# Substitutions in a minibinder against the UPF0311 protein A4R43_09520

Target, from Actinomycetes (possibly one domain of the protein): MPLIEPTLRFAFEARVKIAEPLWVGRAPEEEVMFTPITGGVVEGPRLTGEVLPYGGDWSTTRGKGESTELDARYLLRADDGGTIDIHNRGWYRAENEVEQRIRAGAEVSEAEYYYRTFPVFKTDAPAHAWLNTTVFVGMARAEAIDEVRIRFFALD

Starting binder, 85 residues: SEKVKKNLELMEAIHDVKDELEAAKSLEEADAIGKKFKKLLIERFGVPEEKAERVLANVRRAAAENNADGLEVYLKKYFRGQVLQ

Co-folded model of the target and the binder:
């Protein structure tokens, strides 16, 4: 019996509002920063709601900016009132020339950098229980200085 | 665009602060570097005084910890696209 091929289906997008980062400090060859999450919107065929303003991302940057490990924890509230916990880890990296354009606020395509996540969701809301037992990937984009967009795709 | 050029100028100024801190021979020299940068942020880049004061505190921290590289990483993230606001 042949192995099945994995497929990804778009589930929902989070538009995550963020504040300026706090410089937490360093460990050997690492710089840790905390970026507060201040709210946001969730929209998509499988989930609609909002991002709650109680979490943040503890990011770890290595190699003077060569890579950034993402480690975000926050809450979503579905339109039906359900509370959903998200632990969203991943990686961001871009070549120096791309990074310079991003930092300057120039237009940069999602294809020019790597910004990917692997979230884990938890909820006791009955309508959203499928989140507890589904594997996801996130396709993230720095939308603005105060916003990150993350499209979540379920692995079927 | 003119905003992108100004943002690139800011990124270069941040890199220059890192270089100056690496060459500084005392915390007194580092403090002078930080105060010069604070003034530049306010006068050239329109950074609000309260925000520029927090940056000065981080320059002083970087000098005390001998971590100019970390300061550059932090400030480039902190000011990402600043002039676009």
């Amino acid at each position: 019996m042949p192995l099945i091929e994995p497929t990804l289906r778009f589930a929902f997008e989070a538009r995550v509002k963020i504040a300026e980062p706090l410089w937490v400090g360093r460990a050997p060859e690492e710089e840790v920063m905390f970026t507060p999450i201040t709210g946001g919107v969730v929209e998509g065929p499988r989930l609609t709601g909002e991002v709650l303003p109680y979490g943040g991302d503890w990011s770890t940057t290595r190699g003077k900016g060569e890579s950034t490990e993402l480690d975000a924890r926050y809450l979503l509230r579905a339109d039906d009132g359900g509370t959903i916990d998200i632990h969203n880890r991943g990686w961001y990296r871009a070549e120096n020339e791309v990074e310079q354009r991003i930092r300057a606020g120039a237009e940069v395509s999602e294809a020019e950098y790597y910004y990917r996540t692997f979230p884990v969701f938890k909820t006791d809301a009955p309508a959203h229980a499928w989140l507890n037992t589904t594997v996801f990937v996130g396709m993230a984009r720095a939308e603005a200085i105060d916003e990150v967009r993350i499209r979540f795709f379920a692995l079927d | 665009s003119e905003k992108v050029k100004k943002n690139l100028e800011l990124m270069e100024a941040i890199h220059d602060v890192k270089d100056e801190l690496e060459a500084a021979k005392s915390l007194e020299e580092a403090d002078a570097i930080g105060k010069k940068f604070k003034k530049l942020l306010i006068e050239r880049f329109g950074v609000p005084e309260e925000k520029a004061e927090r940056v000065l505190a981080n320059v002083r921290r970087a000098a005390a910890e001998n971590n100019a590289d970390g300061l550059e990483v932090y400030l480039k993230k902190y000011f990402r696209g600043q002039v676009l606001q």

The site spanned a strand face of the target, bearing Trp23, Arg26, Glu31 and Met33, and a target helix carrying Arg103 and Ala104. Binder helix 1 lay against that helix, helix 3 met Trp23, and helix 4 reached both regions. All structures and binding changes described here were computed, and none was observed experimentally. Each trial modified the incumbent, the best design up to that point.

## The target helix and the Trp23 face

In trial 1, following N7M and A62V, the target was predicted to be bound far worse than by the starting design, and no reliable complex emerged. Binder Asn7 had hydrogen-bonded to the backbone of target Ala104, and Ala62 had rested on target Trp23. Methionine cannot supply that bond and valine needs more room, so either substitution could have been responsible.

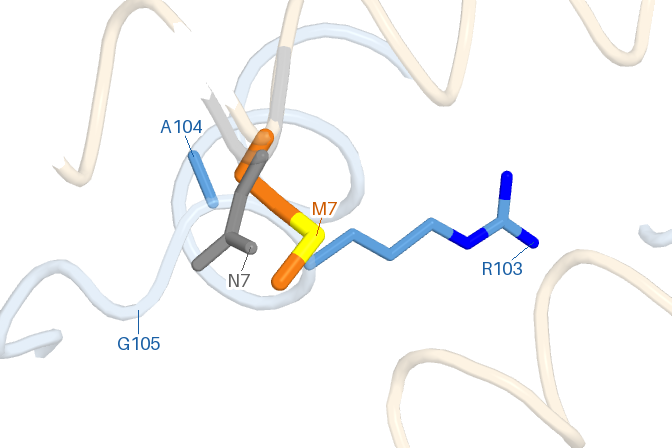
N7M beside target Arg103, Ala104 and Gly105, with the old side chain gray, the new one orange and target residues blue. Throughout, dashed lines are the polar contacts of just the one model drawn; some don't hold up in repeat predictions, and the text doesn't count them.

With L21M, V73I and R80P installed in trial 2, the design was predicted to be about equivalent, and the incumbent stayed. Binder position 21 made no steady contact either way. Ile73 exchanged target Met33 for Glu31 while keeping Thr61 and Lys64, and Pro80 touched target Ile145 instead of Ile102 and Arg103. Binder Tyr74 also lost its hydrogen bond to the target Pro21 backbone, without evident net cost.

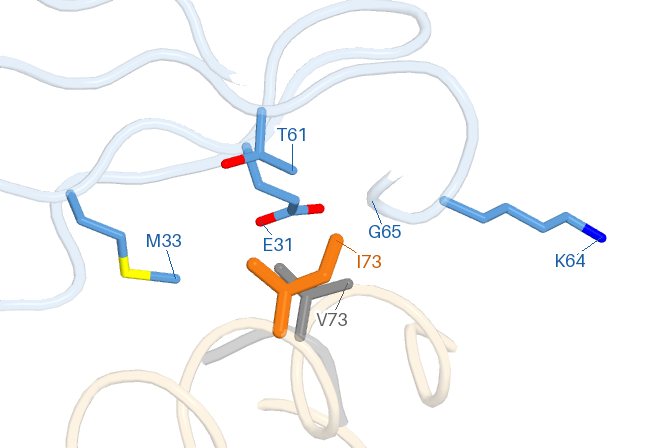
V73I with target Glu31, Met33, Thr61, Lys64 and Gly65.

Trial 3, combining L8F, E65F and L84I, had essentially no effect on predicted binding and was not retained. In helix 1, the larger Phe8 reached target Gln100 as well as Ala104, whereas binder position 65 lost its backbone hydrogen bond to target Arg26. Position 84 stayed clear of the target. The gain and loss may have offset each other.

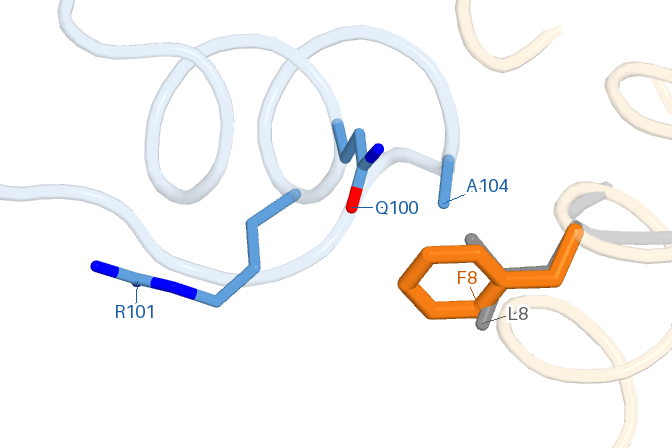
L8F with target Gln100, Arg101 and Ala104.

Following N58E and Y78L in trial 4, the target was predicted to be bound better, and this design became the incumbent. Glu58 in helix 3 still lay against target Trp23, and Leu78 in helix 4 covered target Glu20 and Pro21 as tyrosine had. Binder Lys51 gained packing against Glu20. Leucine may have fitted this edge more comfortably, but the largely unchanged contacts singled out neither substitution.

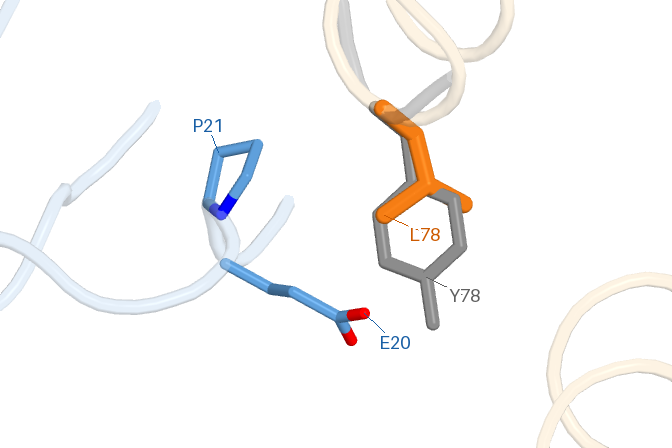
Y78L with target Glu20 and Pro21.

With V4M, G70K and Y74F installed in trial 5, the design was predicted to be a far inferior binder, with no dependable placement. Binder Val4 had contacted target Ala106, Gly70 had grazed target Trp23 and Glu31, and Tyr74 had lain against Trp23 and Met33. Phenylalanine preserves the ring, so crowding by lysine in the space left by glycine was a plausible, though unisolated, cause.

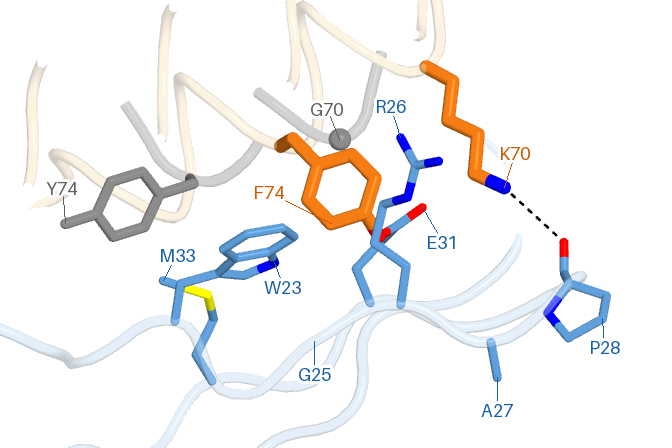
Y74F and G70K near target Trp23, Arg26, Glu31 and Met33.

## Helix 4 and the loop beside Arg103

Trial 6, pairing H15E with E72Y, was unfavorable for predicted binding. Neither binder position had held a steady contact. Afterward Glu15 only brushed target Gln100, and Tyr72 remained unengaged. Binder Arg80 gained a hydrogen bond to target Tyr92 but stopped packing against Arg103. These small changes did not clearly explain the decline.

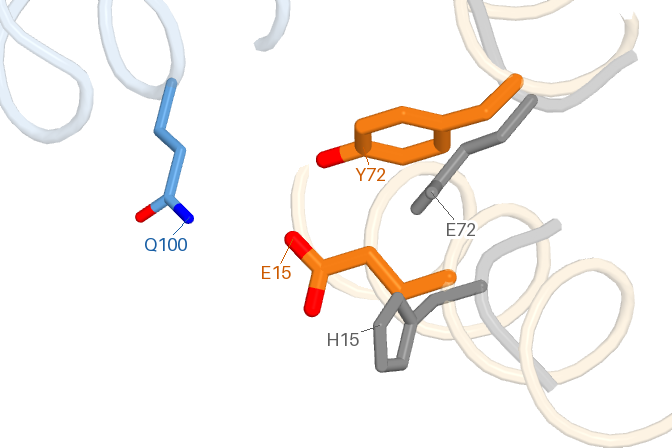
H15E and E72Y near target Gln100.

Following K77R and R80S in trial 7, the target was predicted to be bound about as well as by the incumbent, which was kept. Lys77 had contacted target Pro21, Met33 and Ser59. Arg77 retained Met33, hydrogen-bonded to target Thr68 and formed a salt bridge with Glu99, but approached the like-charged Arg103. Ser80 kept Arg103 and released Ile102. The binder shifted, and its Arg61 lost hydrogen bonds to the backbone of target Trp23 and Val24, perhaps cancelling any gain.

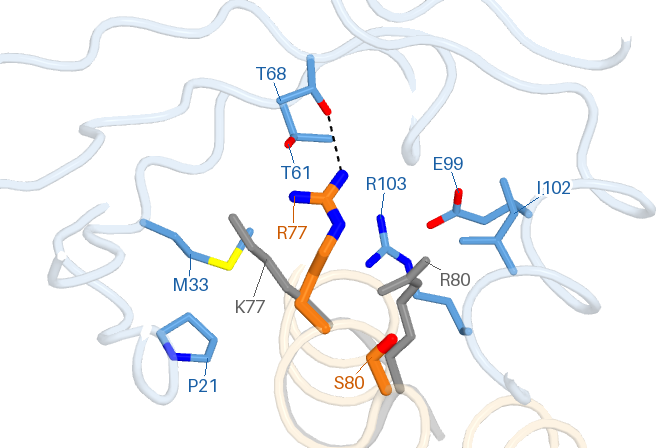
K77R and R80S with target Pro21, Met33, Thr68, Glu99, Ile102 and Arg103.

With E72Y and R80S installed in trial 8, the design was predicted to be a superior binder and became the incumbent. Tyr72 lightly touched target Asn96 and Gln100, and Ser80 lay against Arg103. The binder shifted so that its Glu58 formed a salt bridge with target Arg26, while its Arg61 left the Trp23 and Val24 backbone to lie against Arg26. Removing a positive charge beside Arg103 may have helped, but each substitution had already appeared in another pairing without benefit, suggesting that context mattered.

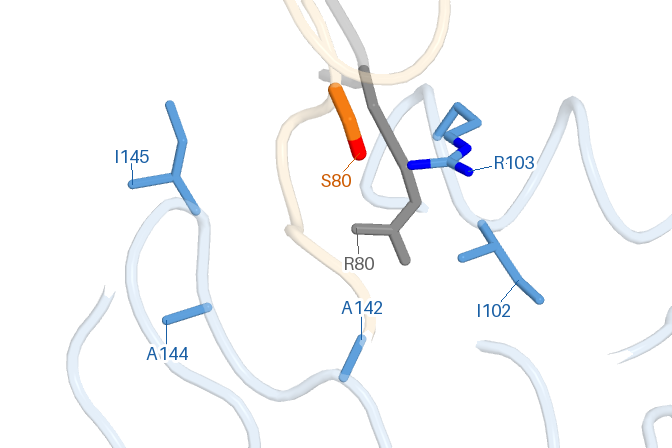
R80S with target Ile102, Arg103, Ala142, Ala144 and Ile145.

## The surroundings of Arg26 and Met33

Trial 9, combining R61E, A62E and S80Q, was strongly unfavorable for predicted binding and yielded no credible complex. Binder Arg61 had packed against target Arg26 despite their like charges, Ala62 had skimmed Trp23, and Ser80 had contacted Arg103. Glutamates near Arg26 might seem complementary, but these could have repelled binder Glu58 and Glu65 or crowded Trp23. The individual effects were unresolved.

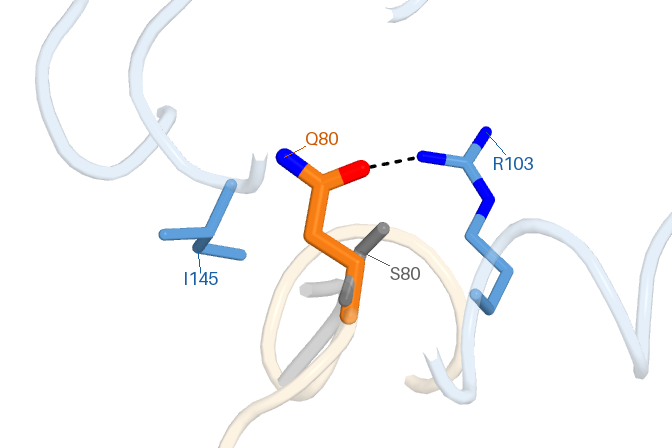
S80Q with target Arg103 and Ile145.

Following N7T and Y74A in trial 10, the target was predicted to be bound far worse, again without a reliable placement. The shorter threonine may have failed to reach the target Ala104 backbone as Asn7 had, and alanine removed the binder ring that covered target Trp23 and Met33. Both halves of the interface were thus altered at once.

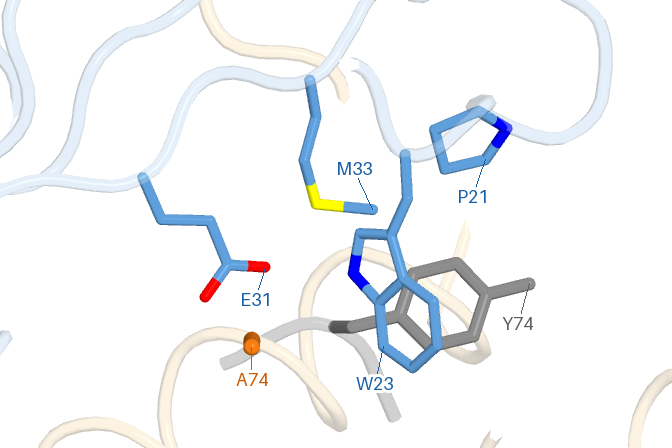
Y74A with target Pro21, Trp23, Glu31 and Met33.

With E65Q and Q82R installed in trial 11, the design was predicted to be an inferior binder. Gln65 lost glutamate's marginal contact with target Arg26. In the binder's terminal loop, Gln82 had touched target Ala142 and Ala144, whereas Arg82 packed more widely and hydrogen-bonded to the backbone of target Gly105, Ala106 and Glu143. However, binder Glu58 lost its salt bridge to Arg26, and Arg61 returned to the Trp23 and Val24 backbone. The added loop contacts apparently did not compensate.

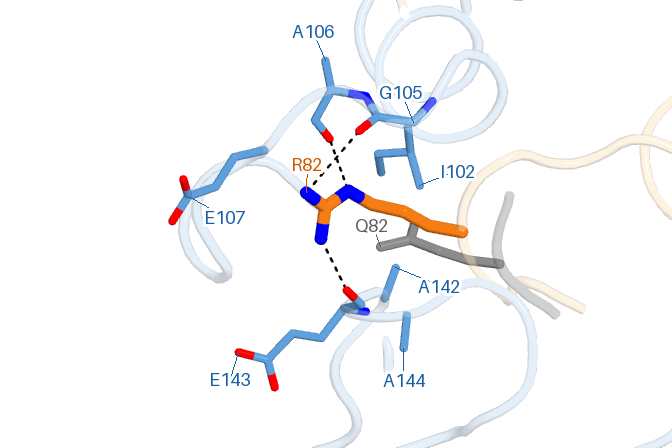
Q82R with target Ile102, Gly105, Ala106, Ala142, Glu143 and Ala144.

Trial 12, pairing V73I with Y74A, was strongly unfavorable for predicted binding. Ile73 and Ala74 both left target Met33 and touched Glu31. Binder Leu75 and Leu78 came against target Trp23, and binder Asn67 lost its hydrogen bond to Glu31. Because V73I had been tolerated in trial 2, loss of the Tyr74 ring was the likelier cause, consistent with trial 10.

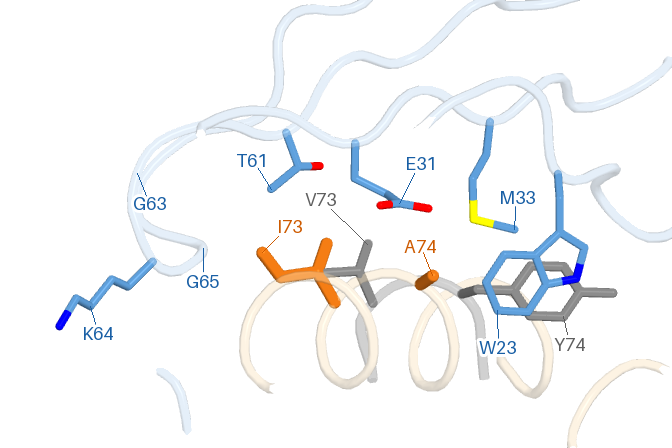
V73I and Y74A with target Trp23, Glu31, Met33, Thr61 and Gly65.

Following M11V alone in trial 13, the target was predicted to be bound worse. Met11 in helix 1 had lain against target Arg103, and Val11 touched both Arg103 and Gln100. Across the interface, binder Glu58 and Arg61 lost their salt bridge and packing, respectively, with target Arg26. The short, branched side chain may have changed how the whole binder sat.

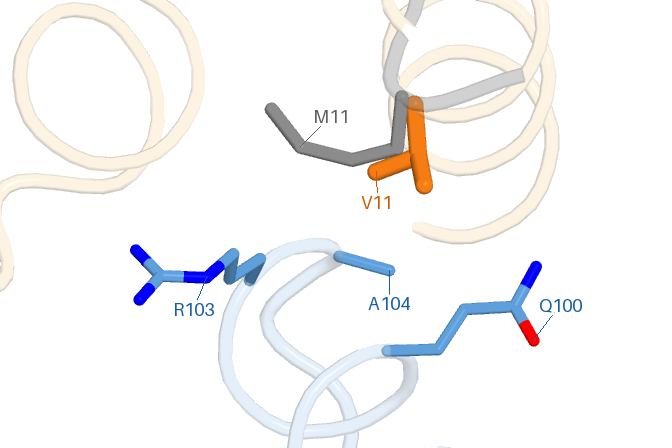
M11V with target Gln100, Arg103 and Ala104.

With E65Y installed in trial 14, the design was predicted to be an inferior binder. Tyrosine, like glutamate, only grazed target Arg26, but binder Glu58 again lost its salt bridge there and Arg61 reverted to the Trp23 and Val24 backbone. Together with trial 11, this suggested that an acidic residue at 65 helped hold Arg26 near Glu58. E65F had been tolerated in trial 3, before that bridge existed.

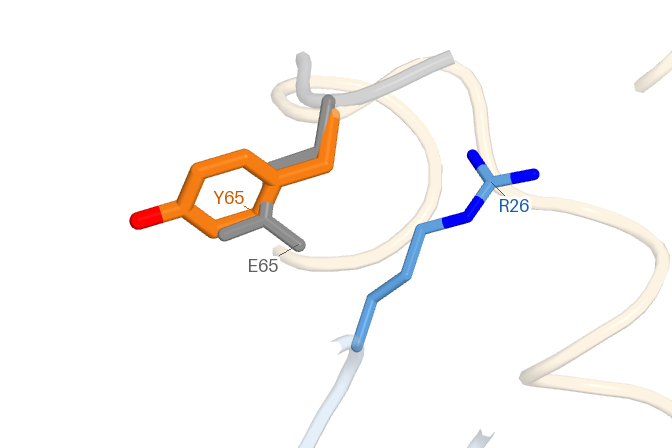
E65Y beside target Arg26.

## Polar contacts around Glu99 and Gln100

Trial 15, pairing K76R with K77E, was unfavorable for predicted binding. Lys76 had made only glancing contacts, whereas Arg76 formed a salt bridge with target Glu99 and a hydrogen bond to the target Gly65 backbone, while nearing the like-charged Arg103. Glu77 kept lysine's contact with target Met33 and added a salt bridge to Arg103. The cost of immobilizing and desolvating these charges may have exceeded their benefit, but the contacts alone did not explain the result.

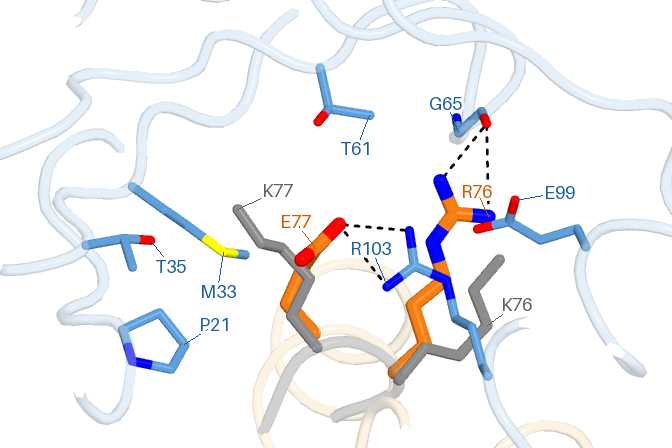
K76R and K77E with target Met33, Gly65, Glu99 and Arg103.

Following E12H in trial 16, the target was predicted to be bound better, and the substitution was carried forward. Glu12 in helix 1 had made no steady contact, and His12 only skimmed target Gln100. So light a touch hardly accounted for the gain, which may instead have come from removing a negative charge.

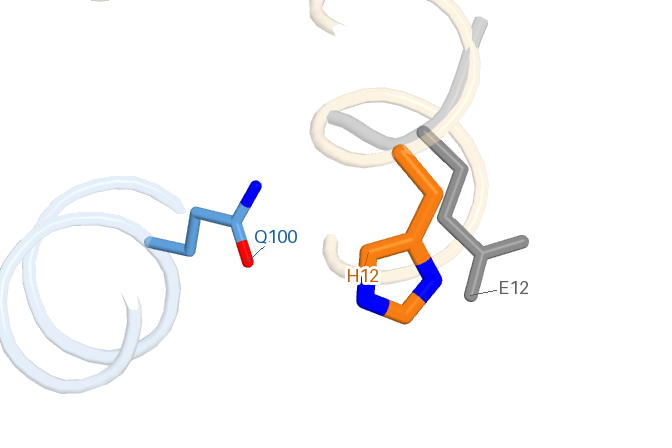
E12H near target Gln100.

With H15E, V73I and K77R installed in trial 17, the design was predicted to be a superior binder and replaced the incumbent. Glu15 hydrogen-bonded to target Asn96 and Gln100, which histidine had only brushed. Ile73 kept target Met33 and Thr61 and added Gly65. Lys77 had by then been hydrogen-bonding to target Thr35 and Ser59; Arg77 instead engaged the hydroxyl-bearing Ser59, Thr61 and Thr68, although it lay near Arg103. All three substitutions had appeared earlier in combinations that brought no gain, so none could be credited alone. Glu15 may have benefited from the removal of the neighboring Glu12.

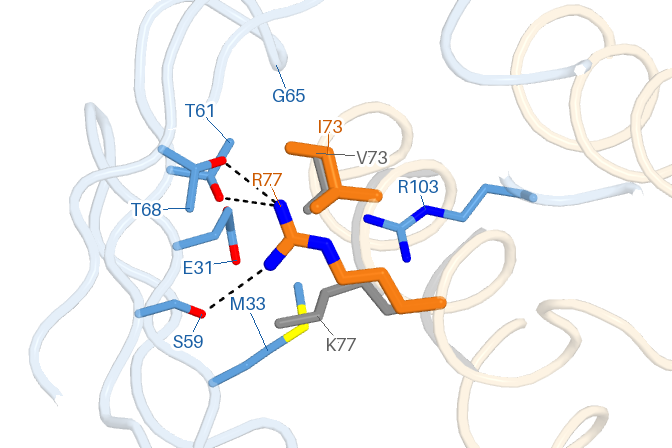
K77R and V73I with target Met33, Ser59, Thr61, Gly65, Thr68 and Arg103.

## The interface as a whole

The design from trial 17 was the best overall, carrying E12H, H15E, N58E, E72Y, V73I, K77R, Y78L and R80S. Its interface was modelled with confidence, and it was predicted to bind far better than the starting design.

Final binder: SEKVKKNLELMHAIEDVKDELEAAKSLEEADAIGKKFKKLLIERFGVPEEKAERVLAEVRRAAAENNADGLYIYLKRLFSGQVLQ

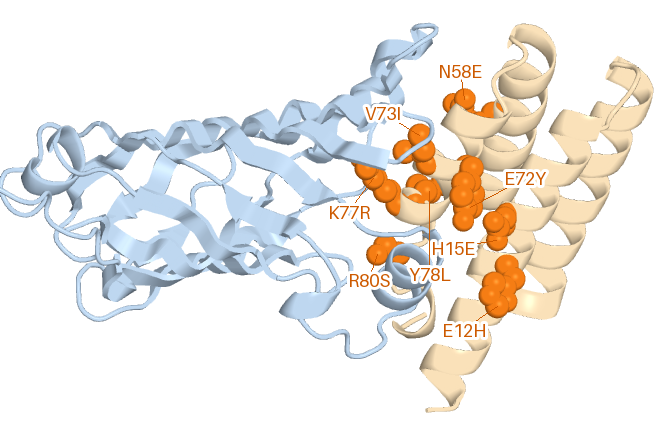
The final complex, with the target pale blue, the binder pale orange and side chains that differ from the start as orange spheres.

On the strand face, the predictions favored a large aromatic residue at binder position 74 over target Trp23 and Met33, flanked by aliphatic residues at 71, 73 and 78. They favored glutamates at binder positions 58 and 65 around target Arg26, with Arg61 alongside. In the best model, binder Lys51 and Arg54 paired with target Glu20, Asn67 bonded to target Glu31, and Arg77 donated hydrogen bonds to target Ser59, Thr61 and Thr68.

Along the target helix, the predictions favored binder Asn7 at the Ala104 backbone, Met11 and a small Ser80 against Arg103, and hydrogen-bonding side chains at 15 and 72 facing Asn96 and Gln100. Binder Gly81 added a backbone hydrogen bond to Arg103, and histidine was preferred to glutamate at binder position 12.

The predictions disfavored shortening Met11, removing the Tyr74 ring and neutralizing Glu65 once Glu58 had paired with target Arg26. Replacing Asn7 or enlarging Ala62 or Gly70 also appeared risky, although each was tested only in combination. Extra contacts did not ensure better predicted binding, particularly when the salt bridge from binder Glu58 to target Arg26 was lost.